A binder for this site on a bacterial antibiotic biosynthesis monooxygenase has to cover exposed aliphatic and aromatic side chains on a largely helical surface while accommodating the charged groups among them. Burying nonpolar surface is generally favorable, but taking a charge out of water without giving it a partner is costly.

Target sequence: MIYGVVSVRVKAGKLREFLELFKSNAITVRQEKGCIQYIPVVDIDVSLPIQALDKNVVTILETWESLAALRDHFATPHMAAYFKKEKDLIEGVSLKMLQEA

Starting nanobody (VHH): QVQLVETGGGLVQAGGSLRLSCAASGNISGIIEMGWFRQAPGKQRELVAAIFLGYLTKYADSVKGRFTISRDNTKGSVYLQMNSLKPEDTAVYYCAAWDILAGGSSYNYWGRGTQVTVSS

A model of the two together, with the target as the first chain:
Amino acid sequence: MIYGVVSVRVKAGKLREFLELFKSNAITVRQEKGCIQYIPVVDIDVSLPIQALDKNVVTILETWESLAALRDHFATPHMAAYFKKEKDLIEGVSLKMLQEA
Amino acid sequence: QVQLVETGGGLVQAGGSLRLSCAASGNISGIIEMGWFRQAPGKQRELVAAIFLGYLTKYADSVKGRFTISRDNTKGSVYLQMNSLKPEDTAVYYCAAWDILAGGSSYNYWGRGTQVTVSS
């Protein structure tokens, strides 16, 4: 199991358009061999003193059966098309690749 | 915006060893895979070895057990240790990188190549 936490900083005013693009592509991604989870999430304010909030960041929760499945995911034509469209909607991306401890 | 520079090529006797190095510079933040390709005269360029995210390795059948790819995560460098060299390993060796931020679904940056010549 490979877990991914992707933080996407979306350009101001582009959040709805980004989520529409992401969700449309995610339908195809979830059909890929070895995709277990692929979901965009946003912050929810639960009023905890230690909670950090950022309304312009979309967090992507990913789970893949293997690194080979993740590599195949990056090599798909729908991801190439997605990355091309994503460029105009985001300011930055950070990625954490994780395994169970 | 990524530049790849190969070093470590040269002339070596059959049975000998060489270590190729590839330094990546520029904005390397989107590089998810690096690899080594080779092209001998009159042949098509072929994959020799690749390393995805510093963990998943792939080798051509002709080099398995003799060549080892590795990556220095702190320097953005990739290496190819070539042992038990044979005359048929003679080729120009190219470093390549797959940068998902530059677009495409495969290798999109290439070095200029380094000559490896294995004499019998």

All structures and binding changes here are computed, and none has been checked by measurement. Residues are numbered sequentially along each chain, with no antibody numbering scheme. Each design is made from the baseline, the best binder so far, and compared with it.

At the start, the binder's CDR1 sets I32 against target F74 and pairs E33 with target R71 in a salt bridge. In CDR2, F52 lies against target L70, R71 and F74, Y55 against L67, and L56 against L67 and A68. In CDR3, W98 covers target R71, F74 and A75, I100 meets F74 and F83, and S105 rests on A75.

Binding to the target, given F52->L, is predicted to drop sharply. The variant has no reliable pose, but leucine probably cannot match the ring's coverage of target L70, R71 and F74. F52 stays.

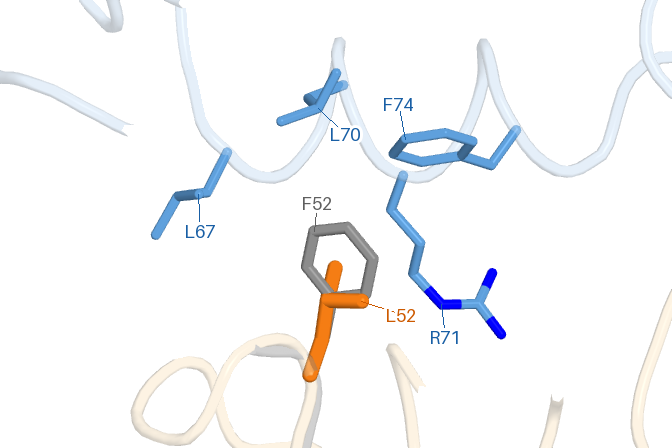
F52->L is laid onto the earlier pose, with the old side chain gray, the new one orange and target L67, L70, R71 and F74 blue. These views use one predicted model apiece and draw its polar contacts as dashes; the discussion ignores those that don't recur across predictions.

For I100->P/L101->S, predicted binding is much lower. In the baseline, I100 contacts target F74 and F83, and L101 grazes target K87. The new contacts are uncertain. Proline may distort CDR3 and serine removes nonpolar surface, but the two effects cannot be separated.

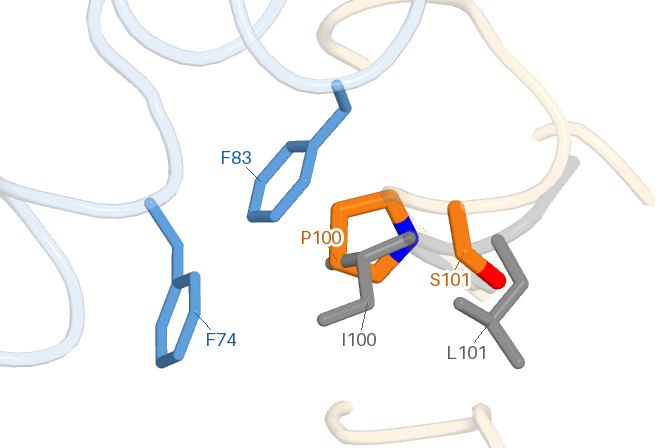
I100->P/L101->S is overlaid on the earlier pose beside target F74 and F83.

After I32->T/L56->F, the binder is expected to lose affinity relative to the baseline. No dependable pose emerges. Threonine offers less hydrocarbon to target F74, while phenylalanine may crowd target L67 and A68, and either could be responsible.

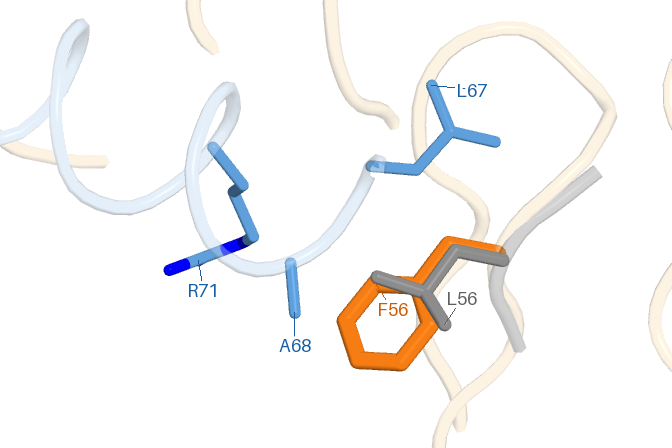
L56->F is shown with target L67, A68 and R71.

Modelled binding, given G103->I, drops. This CDR3 glycine has no stable target contact, and the variant cannot be placed with confidence, so contacts do not explain the loss.

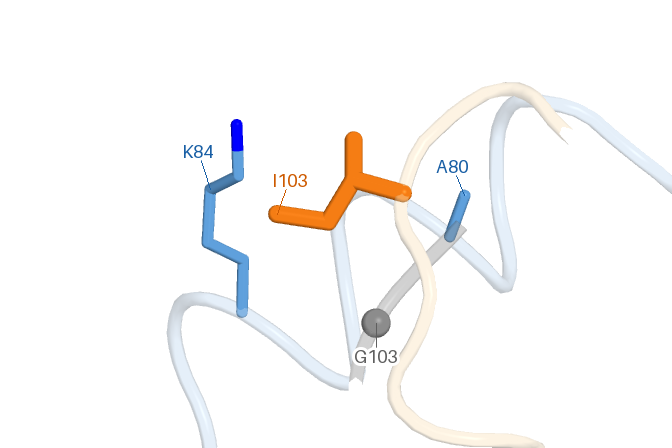
G103->I is laid onto the earlier pose near target A80 and K84.

For S105->L, predicted binding is about steady. Serine rests on target A75, whereas leucine reaches target P77, apparently an even trade. The baseline keeps S105.

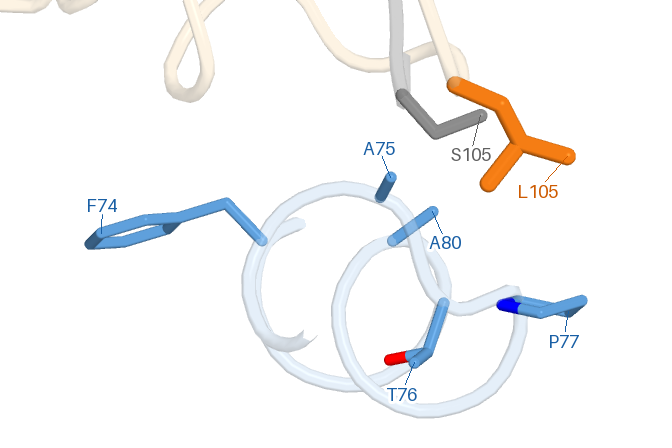
S105->L is shown with target F74, A75, T76, P77 and A80.

After L53->Y, the binder shows a large computed loss in affinity. This CDR2 leucine only brushes target L70. There may be no room for a rigid phenol ring here, though without a trustworthy pose that remains a guess.

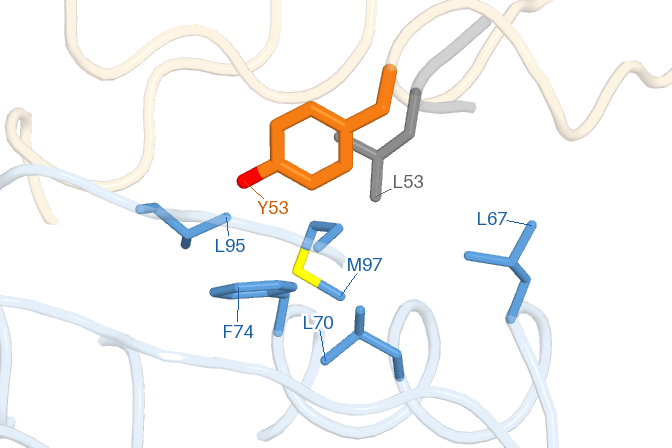
L53->Y is shown among target L67, L70, F74, L95 and M97.

Binding, given G103->F, is predicted to drop. The ring gains a contact with target K84 that glycine lacks. Since isoleucine also fares worse, the loop may depend on glycine's small size or backbone freedom.

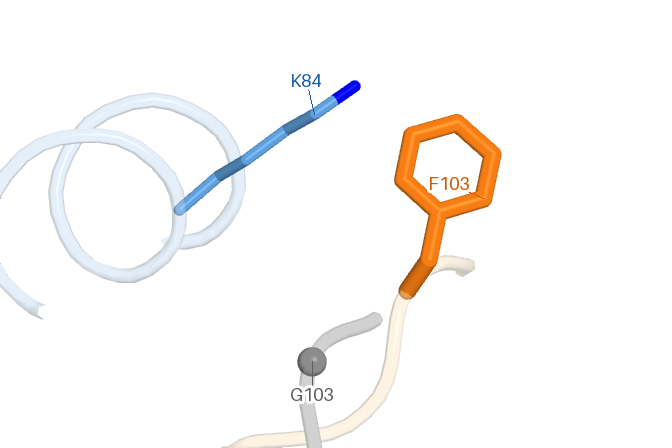
G103->F is shown beside target K84.

For Y55->L, predicted binding is higher. Both residues lie against target L67, so the partner is unchanged. Leucine may fit that aliphatic side chain more closely, with no hydroxyl to keep solvated. This design becomes the baseline.

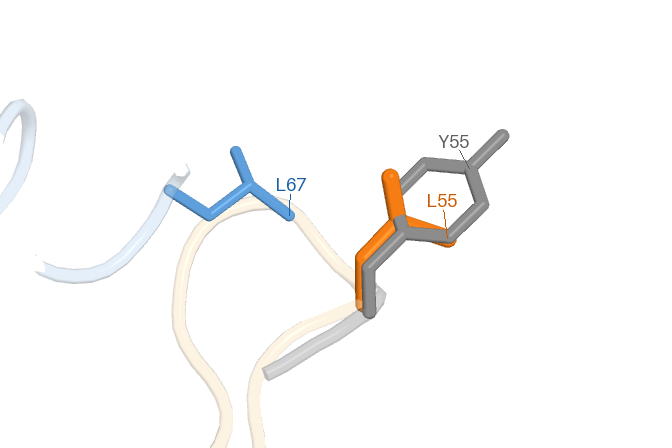
Y55->L is shown beside target L67.

After G54->T, a large loss in affinity is expected. Neither residue makes lasting contact with the target, so the cause may lie within CDR2, where a branched residue could resist a backbone shape open to glycine.

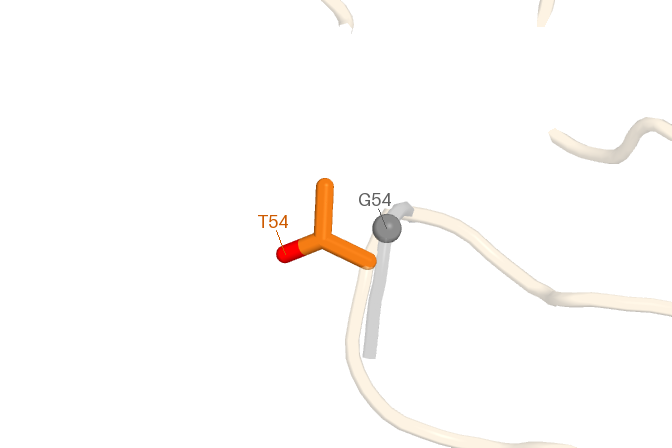
G54->T is shown with no target residue near enough to draw.

Computed binding, given I32->Q, drops steeply. Glutamine only skims target F74, where isoleucine sits firmly, and binder S105 loses a hydrogen bond that it makes in this baseline to the backbone of target A75. A polar amide seems a poor partner for this part of the ring.

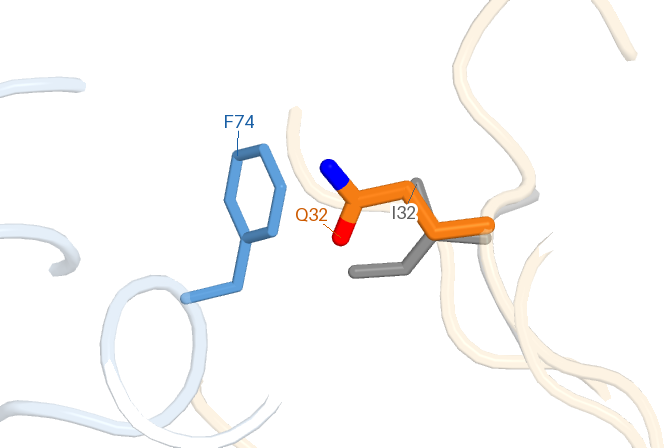
I32->Q is shown beside target F74.

For L56->I, modelled binding is lower. Isoleucine keeps the contact with target L67 but gives up A68. The two isomers are similarly hydrophobic, which suggests that the position of the branch matters.

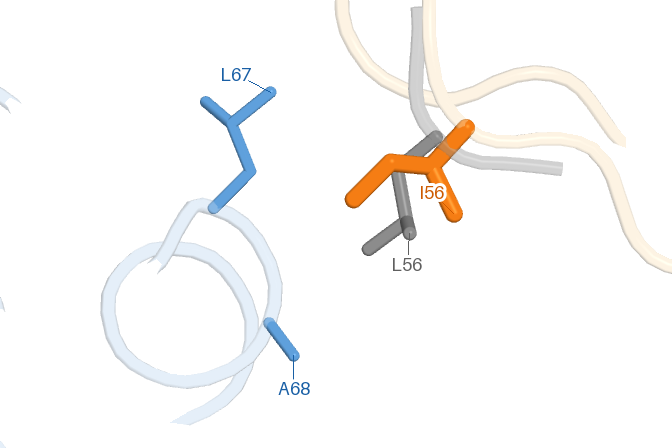
L56->I is shown with target L67 and A68.

After I100->V/S105->T, the binder is predicted to gain affinity over the baseline. Valine still meets target F74 and F83 despite being smaller. Threonine stays against target A75 but lacks serine's hydrogen bonds to the backbone of A75 and T76. These contacts do not explain the gain, and neither replacement can be credited alone. Both join L55 in the new baseline.

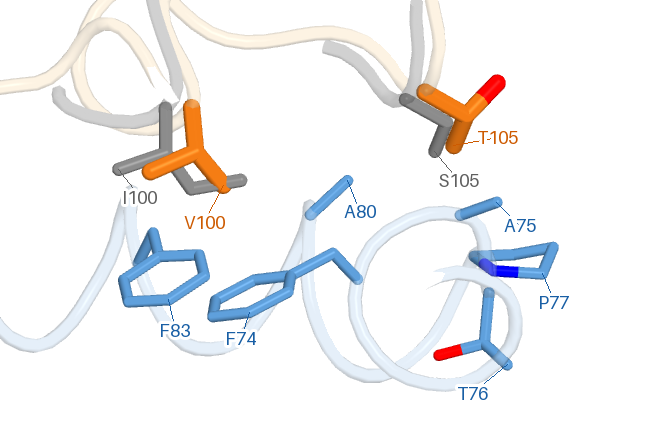
I100->V/S105->T is shown with target F74, A75, T76, P77, A80 and F83.

Binding, given T105->G, is expected to drop. Removing the side chain removes its contact with target A75 and may also loosen CDR3. T105 stays.

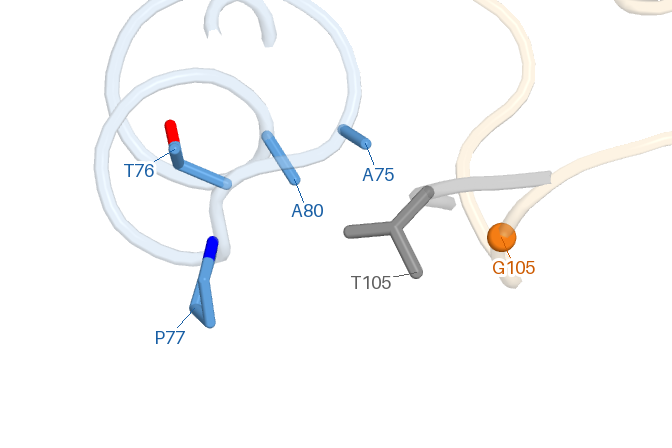
T105->G is shown with target A75, T76, P77 and A80.

For F52->W, computed binding is far lower. Tryptophan touches target L67, L70, R71 and F74, just as phenylalanine does in this baseline, but binder L56 loses target A68. The larger ring plausibly disturbs the neighboring fit.

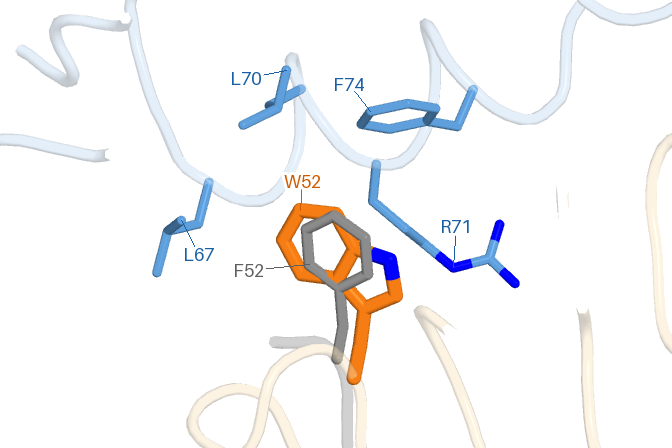
F52->W is shown with target L67, L70, R71 and F74.

After F52->T, the binder shows a large predicted loss in affinity. The ring's contacts shrink to a glancing one with target R71, and the pose shifts. Binder L53 moves onto target F74, while binder L55 and L56 lose target L67 and A68, respectively. Taken with leucine and tryptophan, this suggests a space closely matched to phenylalanine.

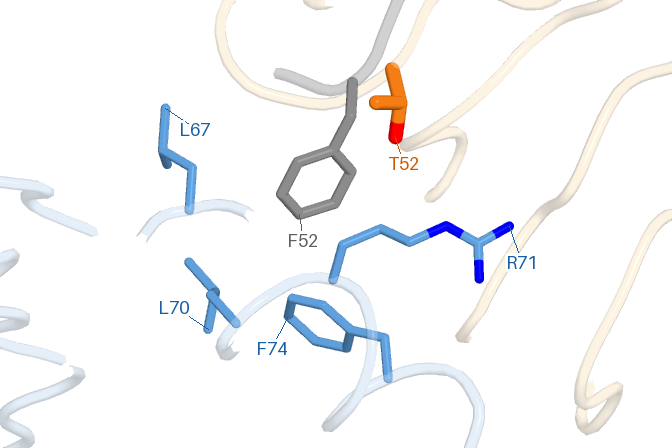
F52->T is shown with target L67, L70, R71 and F74.

Predicted binding, given L101->Y, rises. Leucine in this baseline lies against target F83. Tyrosine keeps that contact, leans on target K87 and hydrogen bonds to target E86, and a backbone hydrogen bond to K87 also forms. A ring with a polar tip appears to suit this mixed patch, even though binder F52 loses target L67. Y101 is carried into the baseline.

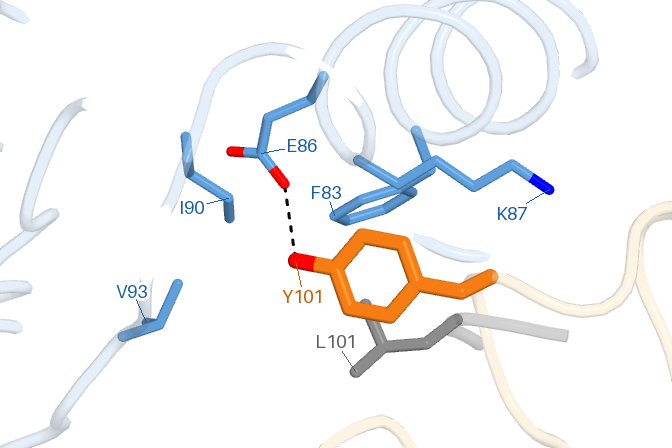
L101->Y is shown with target F83, E86, K87, I90 and V93.

For Y101->S, modelled binding is lower. Serine holds none of tyrosine's contacts with target F83, E86 and K87. Its hydroxyl presumably falls short without the ring to carry it outward.

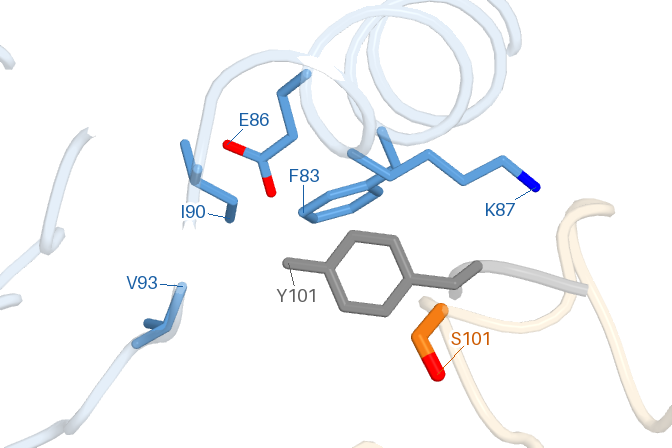
Y101->S is shown with target F83, E86, K87, I90 and V93.

After E33->L, the expected loss in affinity is large. The salt bridge to target R71 disappears, and leucine finds no stable contact in its place. Binder W98 also loses R71, which now meets binder L56. The carboxylate probably both balances the arginine's charge and holds it in position.

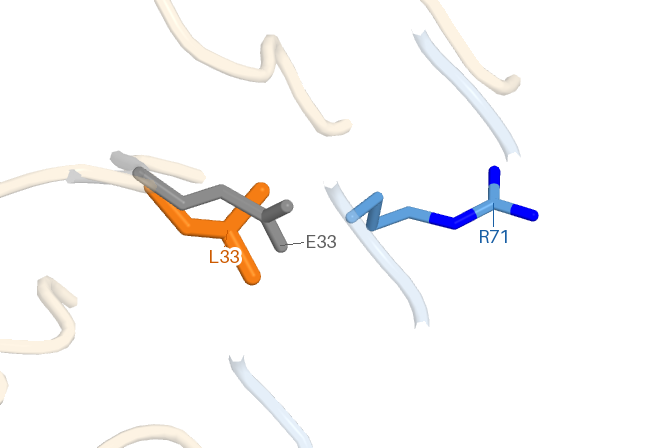
E33->L is shown beside target R71.

Binding, given Y101->P, is predicted to drop. The backbone hydrogen bond to target K87 survives, but the packing against target F83 and K87 and the bond to E86 are gone. Tyrosine's advantage therefore seems to lie in its side chain, and Y101 stays.

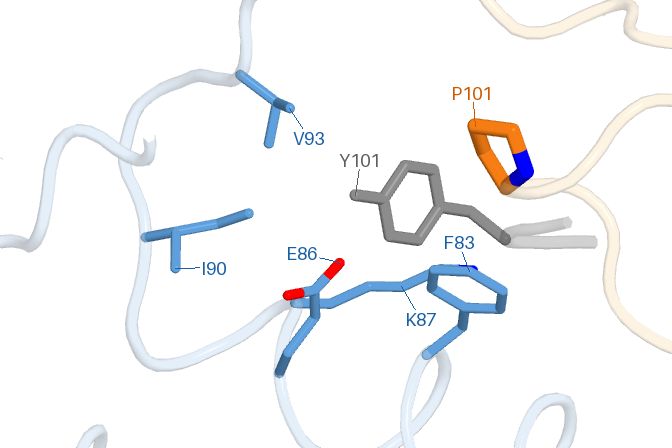
Y101->P is shown with target F83, E86, K87, I90 and V93.

The best design overall carries Y55->L/I100->V/L101->Y/S105->T. Its predicted binding is far better than that of the starting nanobody, and its interface is modelled with confidence.

Final sequence: QVQLVETGGGLVQAGGSLRLSCAASGNISGIIEMGWFRQAPGKQRELVAAIFLGLLTKYADSVKGRFTISRDNTKGSVYLQMNSLKPEDTAVYYCAAWDVYAGGTSYNYWGRGTQVTVSS

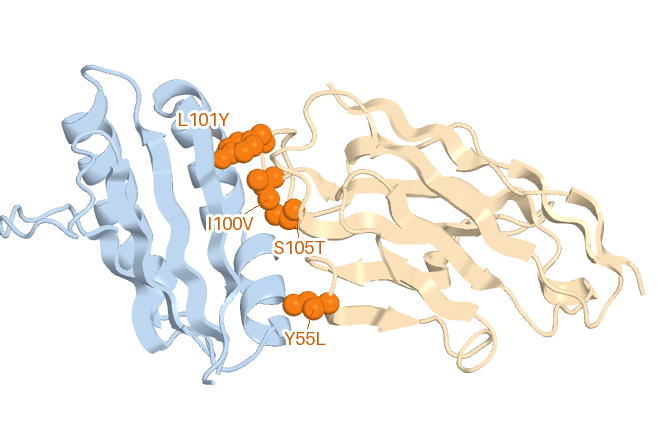
The final complex is shown with the target pale blue, the binder pale orange and the side chains that differ from the start as orange spheres.

The predictions favor a binder that surrounds target F74 with nonpolar side chains, here I32, F52, W98 and V100, and answers target R71 with the carboxylate of E33. Binder position 52 prefers phenylalanine to the smaller and larger residues tried, while the role of W98 rests on its contacts alone. Leucines at binder positions 55 and 56 suit the patch at target L67 and A68. In CDR3, tyrosine at 101 provides both packing and hydrogen bonding across target F83, E86 and K87, and V100 and T105 are favored as a pair, with T105 resting on target A75.

The same predictions argue against replacing binder G54 or G103 with branched or bulky residues, putting tyrosine at 53, making 32 polar, removing the charge at 33, or giving up the side-chain contacts at 101 and 105.